Editing a minibinder against a putative pterin-4-alpha-carbinolamine dehydratase

Our target was a putative pterin-4-alpha-carbinolamine dehydratase from the Parcubacteria group.

Target sequence: MRKAEIVYTVAMAKHCIPCEISAASMLAKEISFRLPALPGWRAENNHHLIKDFKFSDFKSALEFVNKVGSLAEEEGHHPDIELAWGKVTIKLFTHSISGLSENDFLMAEFIEALANKN

Starting binder sequence: MEELVTYKQKFDATQKEKPDYTEYRFISASGEDSITIYQDKEDPDLFAVAVRIGNDYRSYVMNESELRKNFKITYQ

In silico complex, binder last:
């Protein structure tokens, strides 16, 4: 295993921005290129980002749903959420363009951060 | 307005070849921080970069020039 030292400059604070009504949805190539950075997420029909999150019980799943809900209200971008015993399914897309936008990828990243805190 | 922050850190580095991209992964000794760089095989000037710092996680799309400007990697 090699060792490396990295000096890196990045922006960690980002927020969702309202999507323009005339904006086009992301094309399949851009989606497939971005998707490796979101482990465990998949794109269905190039229209939805989707991931299943597993929990030990219903209470833990519900707590996660409430955290995702608060995040969605803060960002103004709302996923479809399915809650079941020990499982939460998150689906993201941008309704106004019937497809995927930058906001969907940002929300997936934010949701990953929430899941890692638990 | 986005604020840029500069970090300096040591990592263990690995590399994996996948059908559509090459994965360069850098993981801190604690496992709490990581940088993963995905280079597209169809367009080698196209990179996706995922950065984790504790509980914070963000990704970026950039070309090689931007990657070299923002990520200075020294092996050893």
């Amino acid at each position: 295993m090699r060792k490396a030292e990295i000096v890196y400059t990045v922006a960690m604070a980002k927020h969702c921005i309202p999507c323009e009504i005339s904006a086009a949805s992301m094309l399949a190539k851009e989606i497939s290129f971005r998707l490796p950075a979101l482990p465990g997420w998949r794109a269905e029909n190039n229209h939805h980002l989707i991931k299943d999150f597993k929990f030990s019980d219903f209470k833990s799943a519900l707590e996660f749903v409430n955290k995702v809900g608060s995040l969605a209200e803060e960002e103004g971008h709302h996923p479809d959420i399915e809650l079941a015993w020990g499982k939460v399914t998150i689906k993201l897309f941008t309704h106004s363009i019937s497809g995927l936008s930058e906001n969907d990828f940002l929300m997936a990243e934010f949701i990953e951060a929430l899941a890692n805190k638990n | 307005m986005e604020e840029l922050v500069t970090y300096k850190q040591k990592f263990d580095a690995t590399q994996k070849e996948k059908p559509d991209y090459t994965e360069y992964r850098f993981i801190s000794a604690s496992g709490e921080d990581s940088i993963t760089i995905y280079q597209d095989k169809e367009d080698p000037d196209l990179f996706a970069v995922a950065v984790r710092i504790g509980n914070d996680y963000r990704s970026y799309v950039m070309n090689e020039s931007e990657l070299r400007k923002n990520f200075k990697i020294t092996y050893q």

All structures and binding effects here were computed, not measured, and could be mistaken.

We began with the binder edits Y7->L/Y21->F/I35->M/D40->S. Y7 had touched target Y8 and V10, Y21 target P36, I35 target I6 and Y8, and D40 target F33. With these edits, the binder was predicted to bind far less avidly, so we kept the starting design. No reliable pose emerged to explain why.

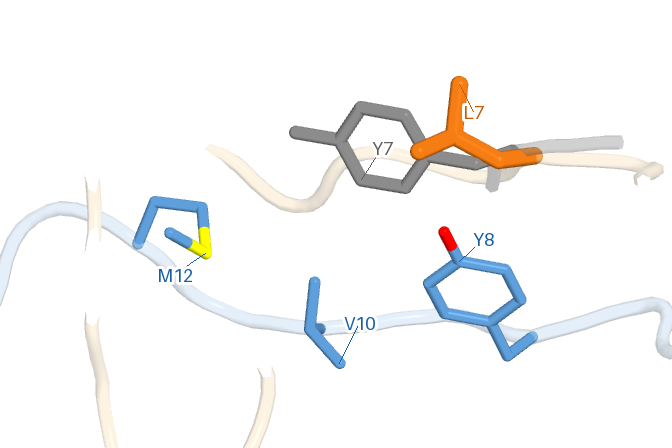
Y7->L beside target Y8, V10 and M12, with the old side chain gray, the new orange and the target blue. Throughout, dashed lines are the polar contacts of just the one model drawn; only those that persist from model to model count as bonds in the text.

Next came E2->S/Y57->F/S59->T. E2 had rested on target A11, while Y57 had hydrogen-bonded to the target's A37 backbone and S59 to target E109. The computed call was that binding went up, making this the running best. F57 lay against target E109 and E112, and T59 kept serine's hydrogen bonds while packing against target A37 and E109. Added packing perhaps outweighed the lost tyrosine bond.

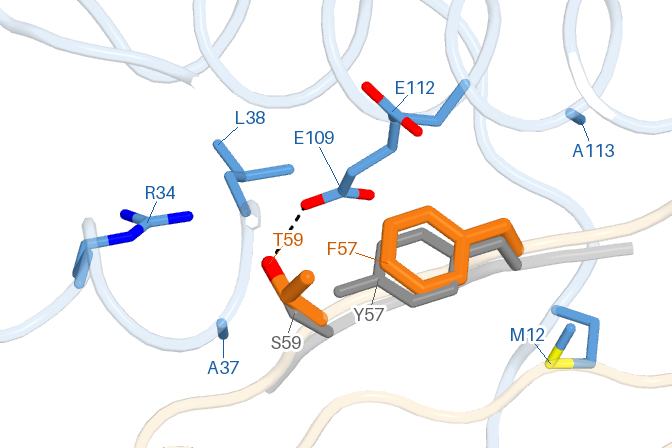
Y57->F/S59->T near target A37, E109 and E112.

In Y7->A/A48->L/Y60->W/F71->R, the old Y7 and F71 had covered target Y8 and V10, A48 target F33, and Y60 target V10 and A11. The variant was modelled as a far looser binder than the running best and dropped. Its pose was uncertain, though a charge facing that hydrophobic patch could have been costly.

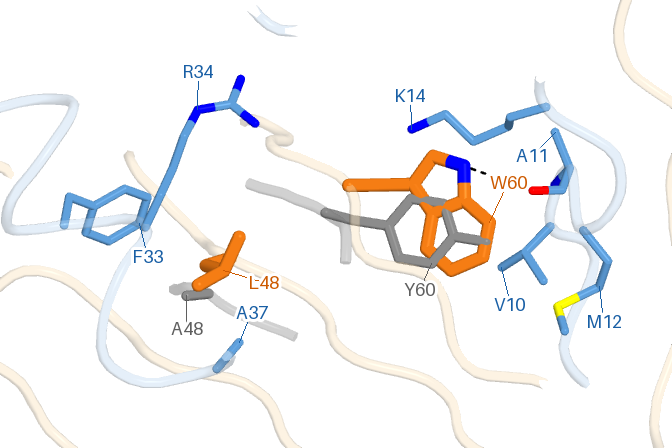
Y60->W/A48->L near target V10, A11 and F33.

A48->R changed only the small residue facing target F33. Carrying it, the binder formed a far weaker predicted interaction than the running best, which stayed. R48 reached target F33 and P36, but binder D40 and Y21 lost their contacts there, suggesting that the long side chain crowded its neighbors.

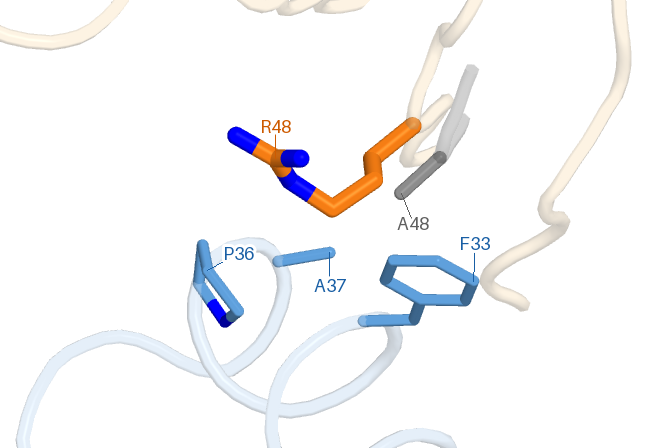
A48->R beside target F33, P36 and A37.

Then came S2->E/K8->R/Y38->R/A50->M. S2 had grazed target A11 and A50 target A37; K8 had touched target E5 and V7, and Y38 had hydrogen-bonded to the target's P36 backbone. The binder was expected to bind less avidly, and we left these edits behind. R8 gained a salt bridge to target E5, but R38 lacked tyrosine's hydrogen bond and binder Y21 left target P36, possibly the greater losses.

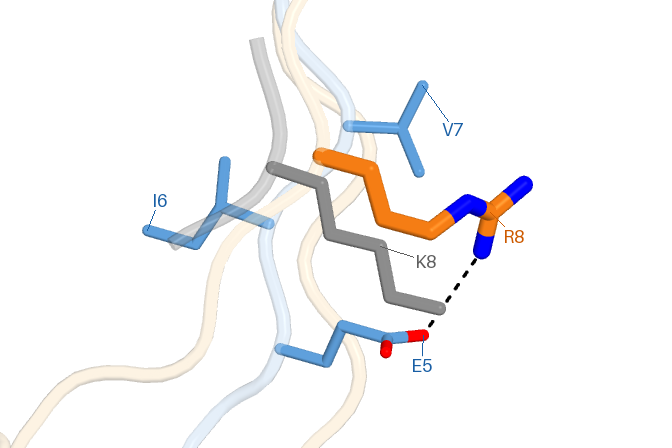
K8->R beside target E5, I6 and V7.

Y7->G removed the ring lying on target Y8 and V10. The prediction was that binding rose, and we carried the edit forward. G7 kept the backbone pairing with target Y8. Binder E3 gained a backbone hydrogen bond to target M12, binder V5 packed on that methionine, and binder K8 formed a salt bridge with target E5. Losing the ring apparently let the strands settle together differently, despite some lost packing.

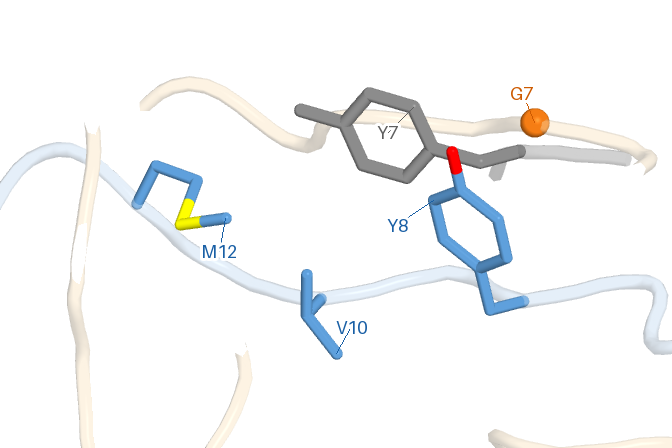
Y7->G beside target Y8, V10 and M12.

In K10->E/D33->N/D56->G, K10 had touched target E5, D56 target M12, and D33 nothing consistently. The result was modelled as about as tight a binder as the running best, and was not kept. E10 and G56 only brushed the target, and binder K8 and E42 lost their salt bridges, which suggested these contacts were dispensable.

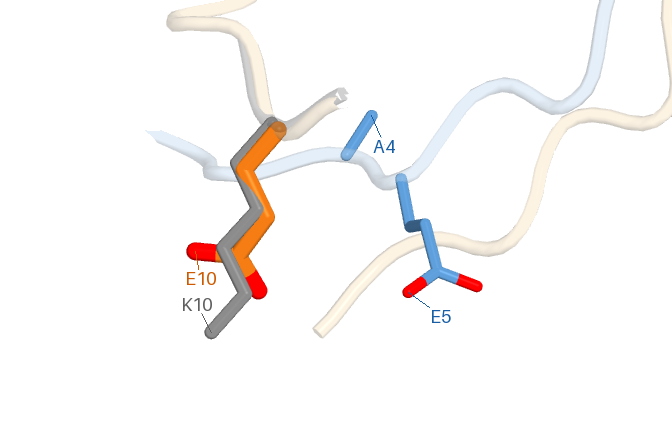
K10->E beside target A4 and E5.

We moved to P19->D/A48->N/D56->G/Y60->F. P19 had made no lasting contact, A48 had touched target F33, D56 target M12, and Y60 had hydrogen-bonded to the target's A11 backbone. Carrying these edits, the binder formed a far stronger predicted interaction and became the running best. N48 stayed on target F33 and added a hydrogen bond to the target's R34 backbone. F60 packed on target V10, A11 and M12, while binder R58 took over the bond to target A11. Either change could have helped, but neither was isolated.

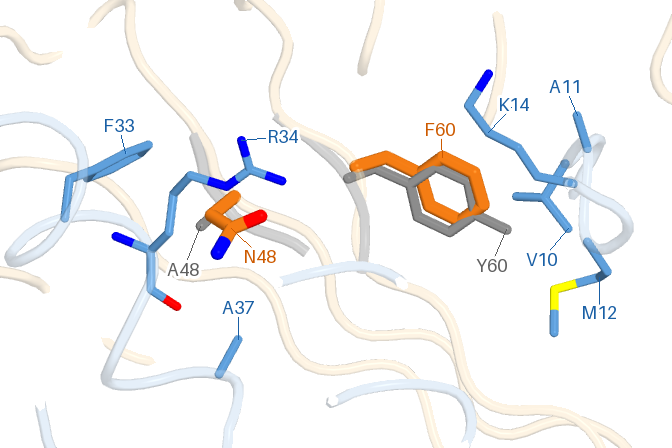
Y60->F/A48->N near target V10, A11, M12, F33 and R34.

In L4->F/Y21->F/F71->S, L4 had touched target T9 and A11, Y21 target P36, and F71 target I6, Y8 and V10. The binder was predicted to bind less avidly, so the running best stood. F4 added target V10 and F21 kept target P36, but S71 scarcely reached the target. Uncovering that hydrophobic patch was the likeliest cost.

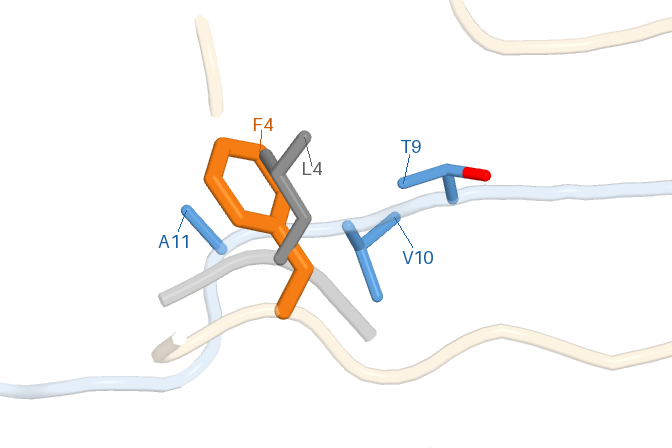
L4->F beside target T9, V10 and A11.

Q76->H changed the binder's terminal residue, which had paired with the target's K3 backbone. The computed call was essentially flat binding, and glutamine stayed. H76 added contact with target A4 and kept the pairing, which presumably depended little on the side chain.

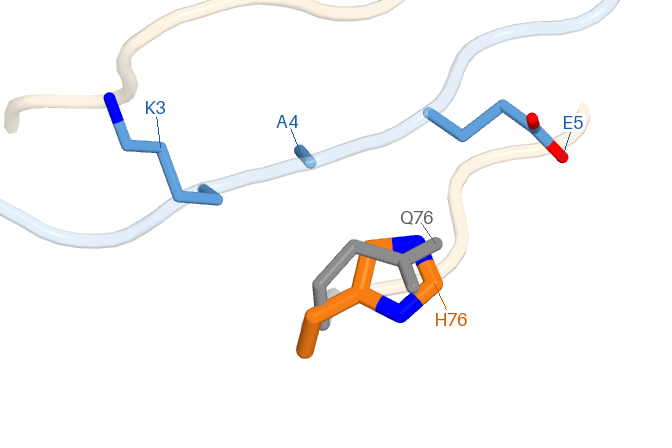
Q76->H beside target K3, A4 and E5.

R58->N replaced an arginine that had hydrogen-bonded to the target's A11 and M12 backbones, touched target L106 and formed a salt bridge with target E109. The variant was modelled as a looser binder than the running best and set aside. N58 hydrogen-bonded to target A13 and E109, but a short, neutral amide probably could not replace arginine's reach and charge.

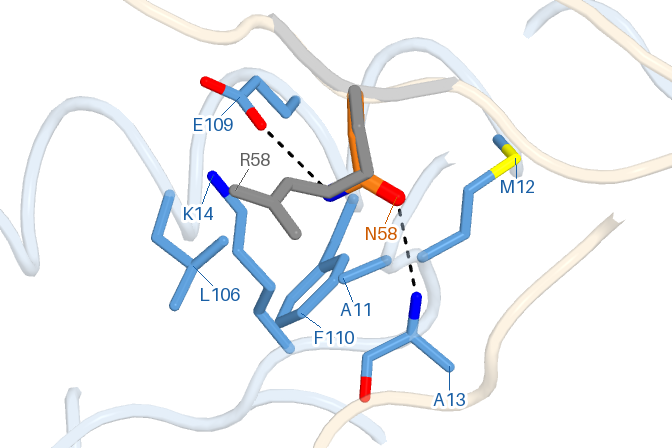
R58->N among target A11, M12, A13, L106 and E109.

K8->V replaced a lysine lying on target V7 and salt-bridged to target E5. Carrying it, the binder formed a predicted interaction that roughly matched the running best, and lysine stayed. V8 touched both residues without the salt bridge, so that charge pair seemed to add little.

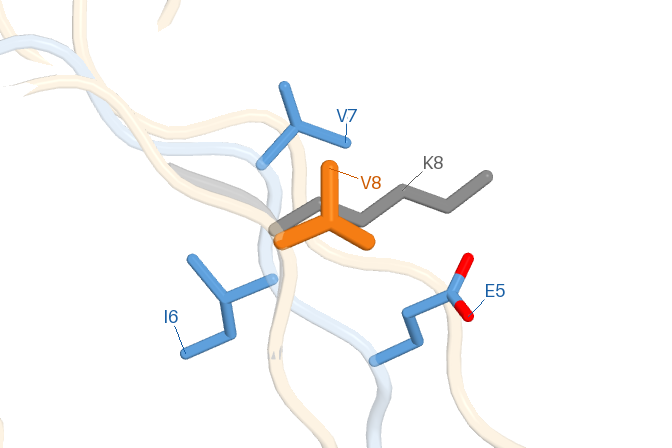
K8->V beside target E5, I6 and V7.

In N48->K/I53->L/N70->P, N48 had hydrogen-bonded to target R34, I53 had touched target Y8, and N70 had paired with the target's T9 backbone. The binder was expected to bind far less avidly, and the edits were discarded. L53 and P70 preserved their contacts, but K48 lost the hydrogen bond and put a positive charge near target R34, a plausible source of repulsion.

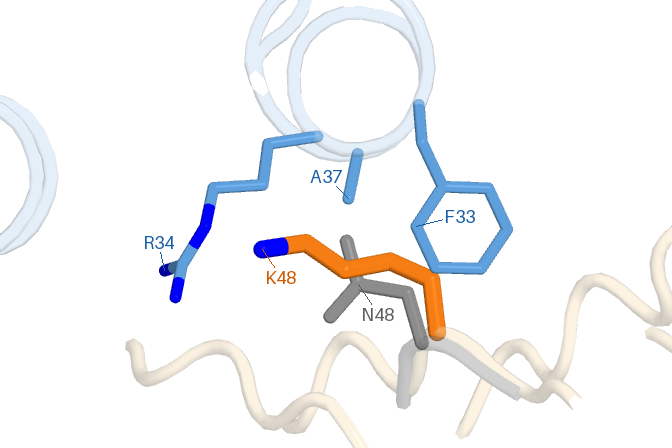
N48->K beside target F33, R34 and A37.

Next was E42->K/F57->Y/R58->Y. E42 had formed a salt bridge with target K29 and R58 with target E109, while F57 had lain on target E109, E112 and A113. The prediction was that binding fell steeply, so nothing was kept. Y57 regained its hydrogen bond to target A37, but both salt bridges vanished and Y58 hardly met the target. Given R58->N, losing arginine probably contributed.

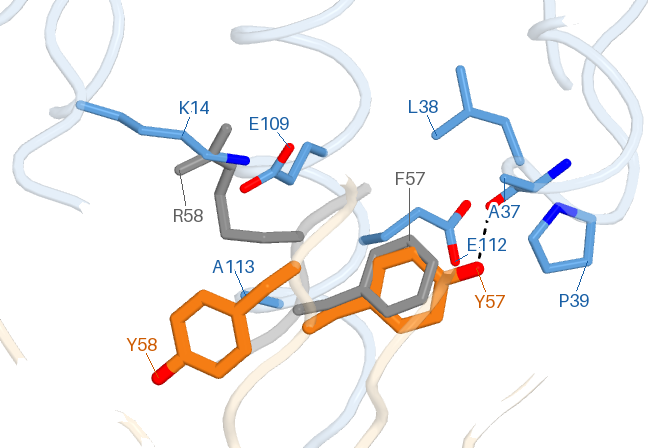
F57->Y/R58->Y near target A37, E109, E112 and A113.

In T59->H/F60->M/I73->W, T59 had hydrogen-bonded to target E109, F60 had covered target V10 through M12, and I73 had touched target I6. The variant was modelled as a far looser binder than the running best and rejected. H59 left target E109 for R34 and A37, M60 retained only target V10, and W73 stayed on target I6. The lost bonds and thinner packing may both have mattered.

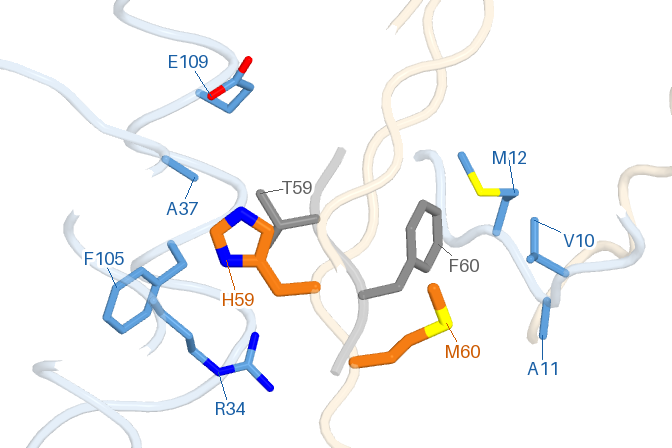
T59->H/F60->M near target V10, M12, R34, A37 and E109.

In G7->F/N48->A/F60->Y, G7 had paired with target Y8, N48 had hydrogen-bonded to target R34, and F60 had covered target V10 through M12. Carrying these edits, the binder formed a far weaker predicted interaction, and the running best held. F7 put a ring back on target Y8 and V10, A48 lost the hydrogen bond, and Y60 left target M12 while bonding to target A11. Undoing earlier changes likely explained the drop, though their shares could not be separated.

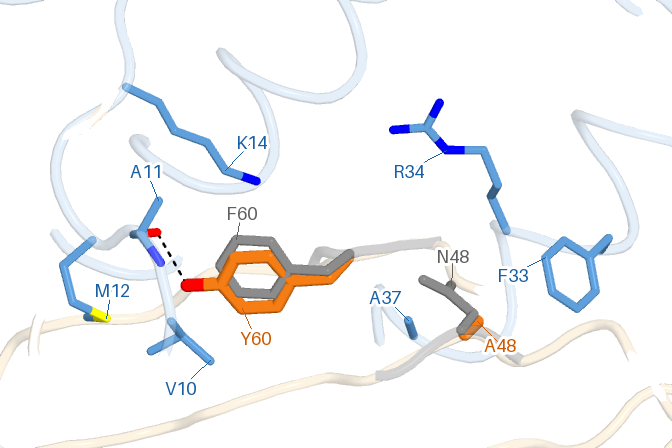
F60->Y/N48->A near target V10, A11, M12, F33 and R34.

The overall best therefore carried E2->S/Y7->G/P19->D/A48->N/D56->G/Y57->F/S59->T/Y60->F and was predicted to bind far better than the start.

Final binder sequence: MSELVTGKQKFDATQKEKDDYTEYRFISASGEDSITIYQDKEDPDLFNVAVRIGNGFRTFVMNESELRKNFKITYQ

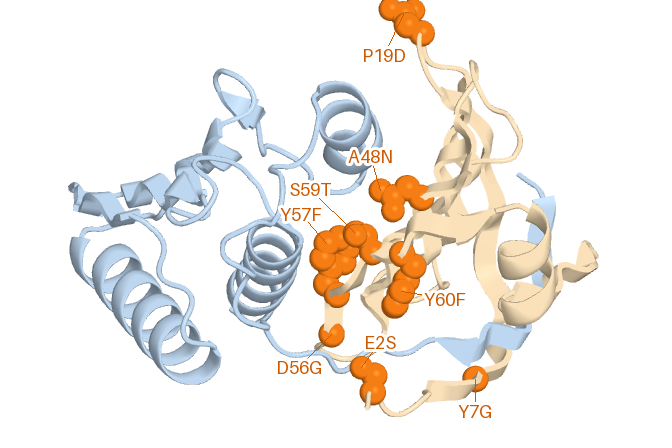
The final complex, with the target pale blue, the binder pale orange and side chains changed from the start as orange spheres.

So what did this target want? The predictions favored holding its N-terminal strand between two binder strands, through backbone pairing along binder positions 5 to 13 and 70 to 76. They preferred glycine to tyrosine at binder position 7 and tolerated the side chain swaps at 8 and 76. They also appeared to favor phenylalanines at 60 and 71, over the target's hydrophobic I6, Y8, V10 and M12, although that evidence came from combined edits.

Around target E109, the predictions favored the binder's long, positive R58, flanked in the best design by aromatic F57 and small, hydrogen-bonding T59. Facing target F33 and R34, they favored designs with a compact, neutral hydrogen-bonding residue, asparagine, at binder position 48. They argued against long, positive side chains there, against giving up the binder's bonds to target E109, and against polar replacements for binder F71.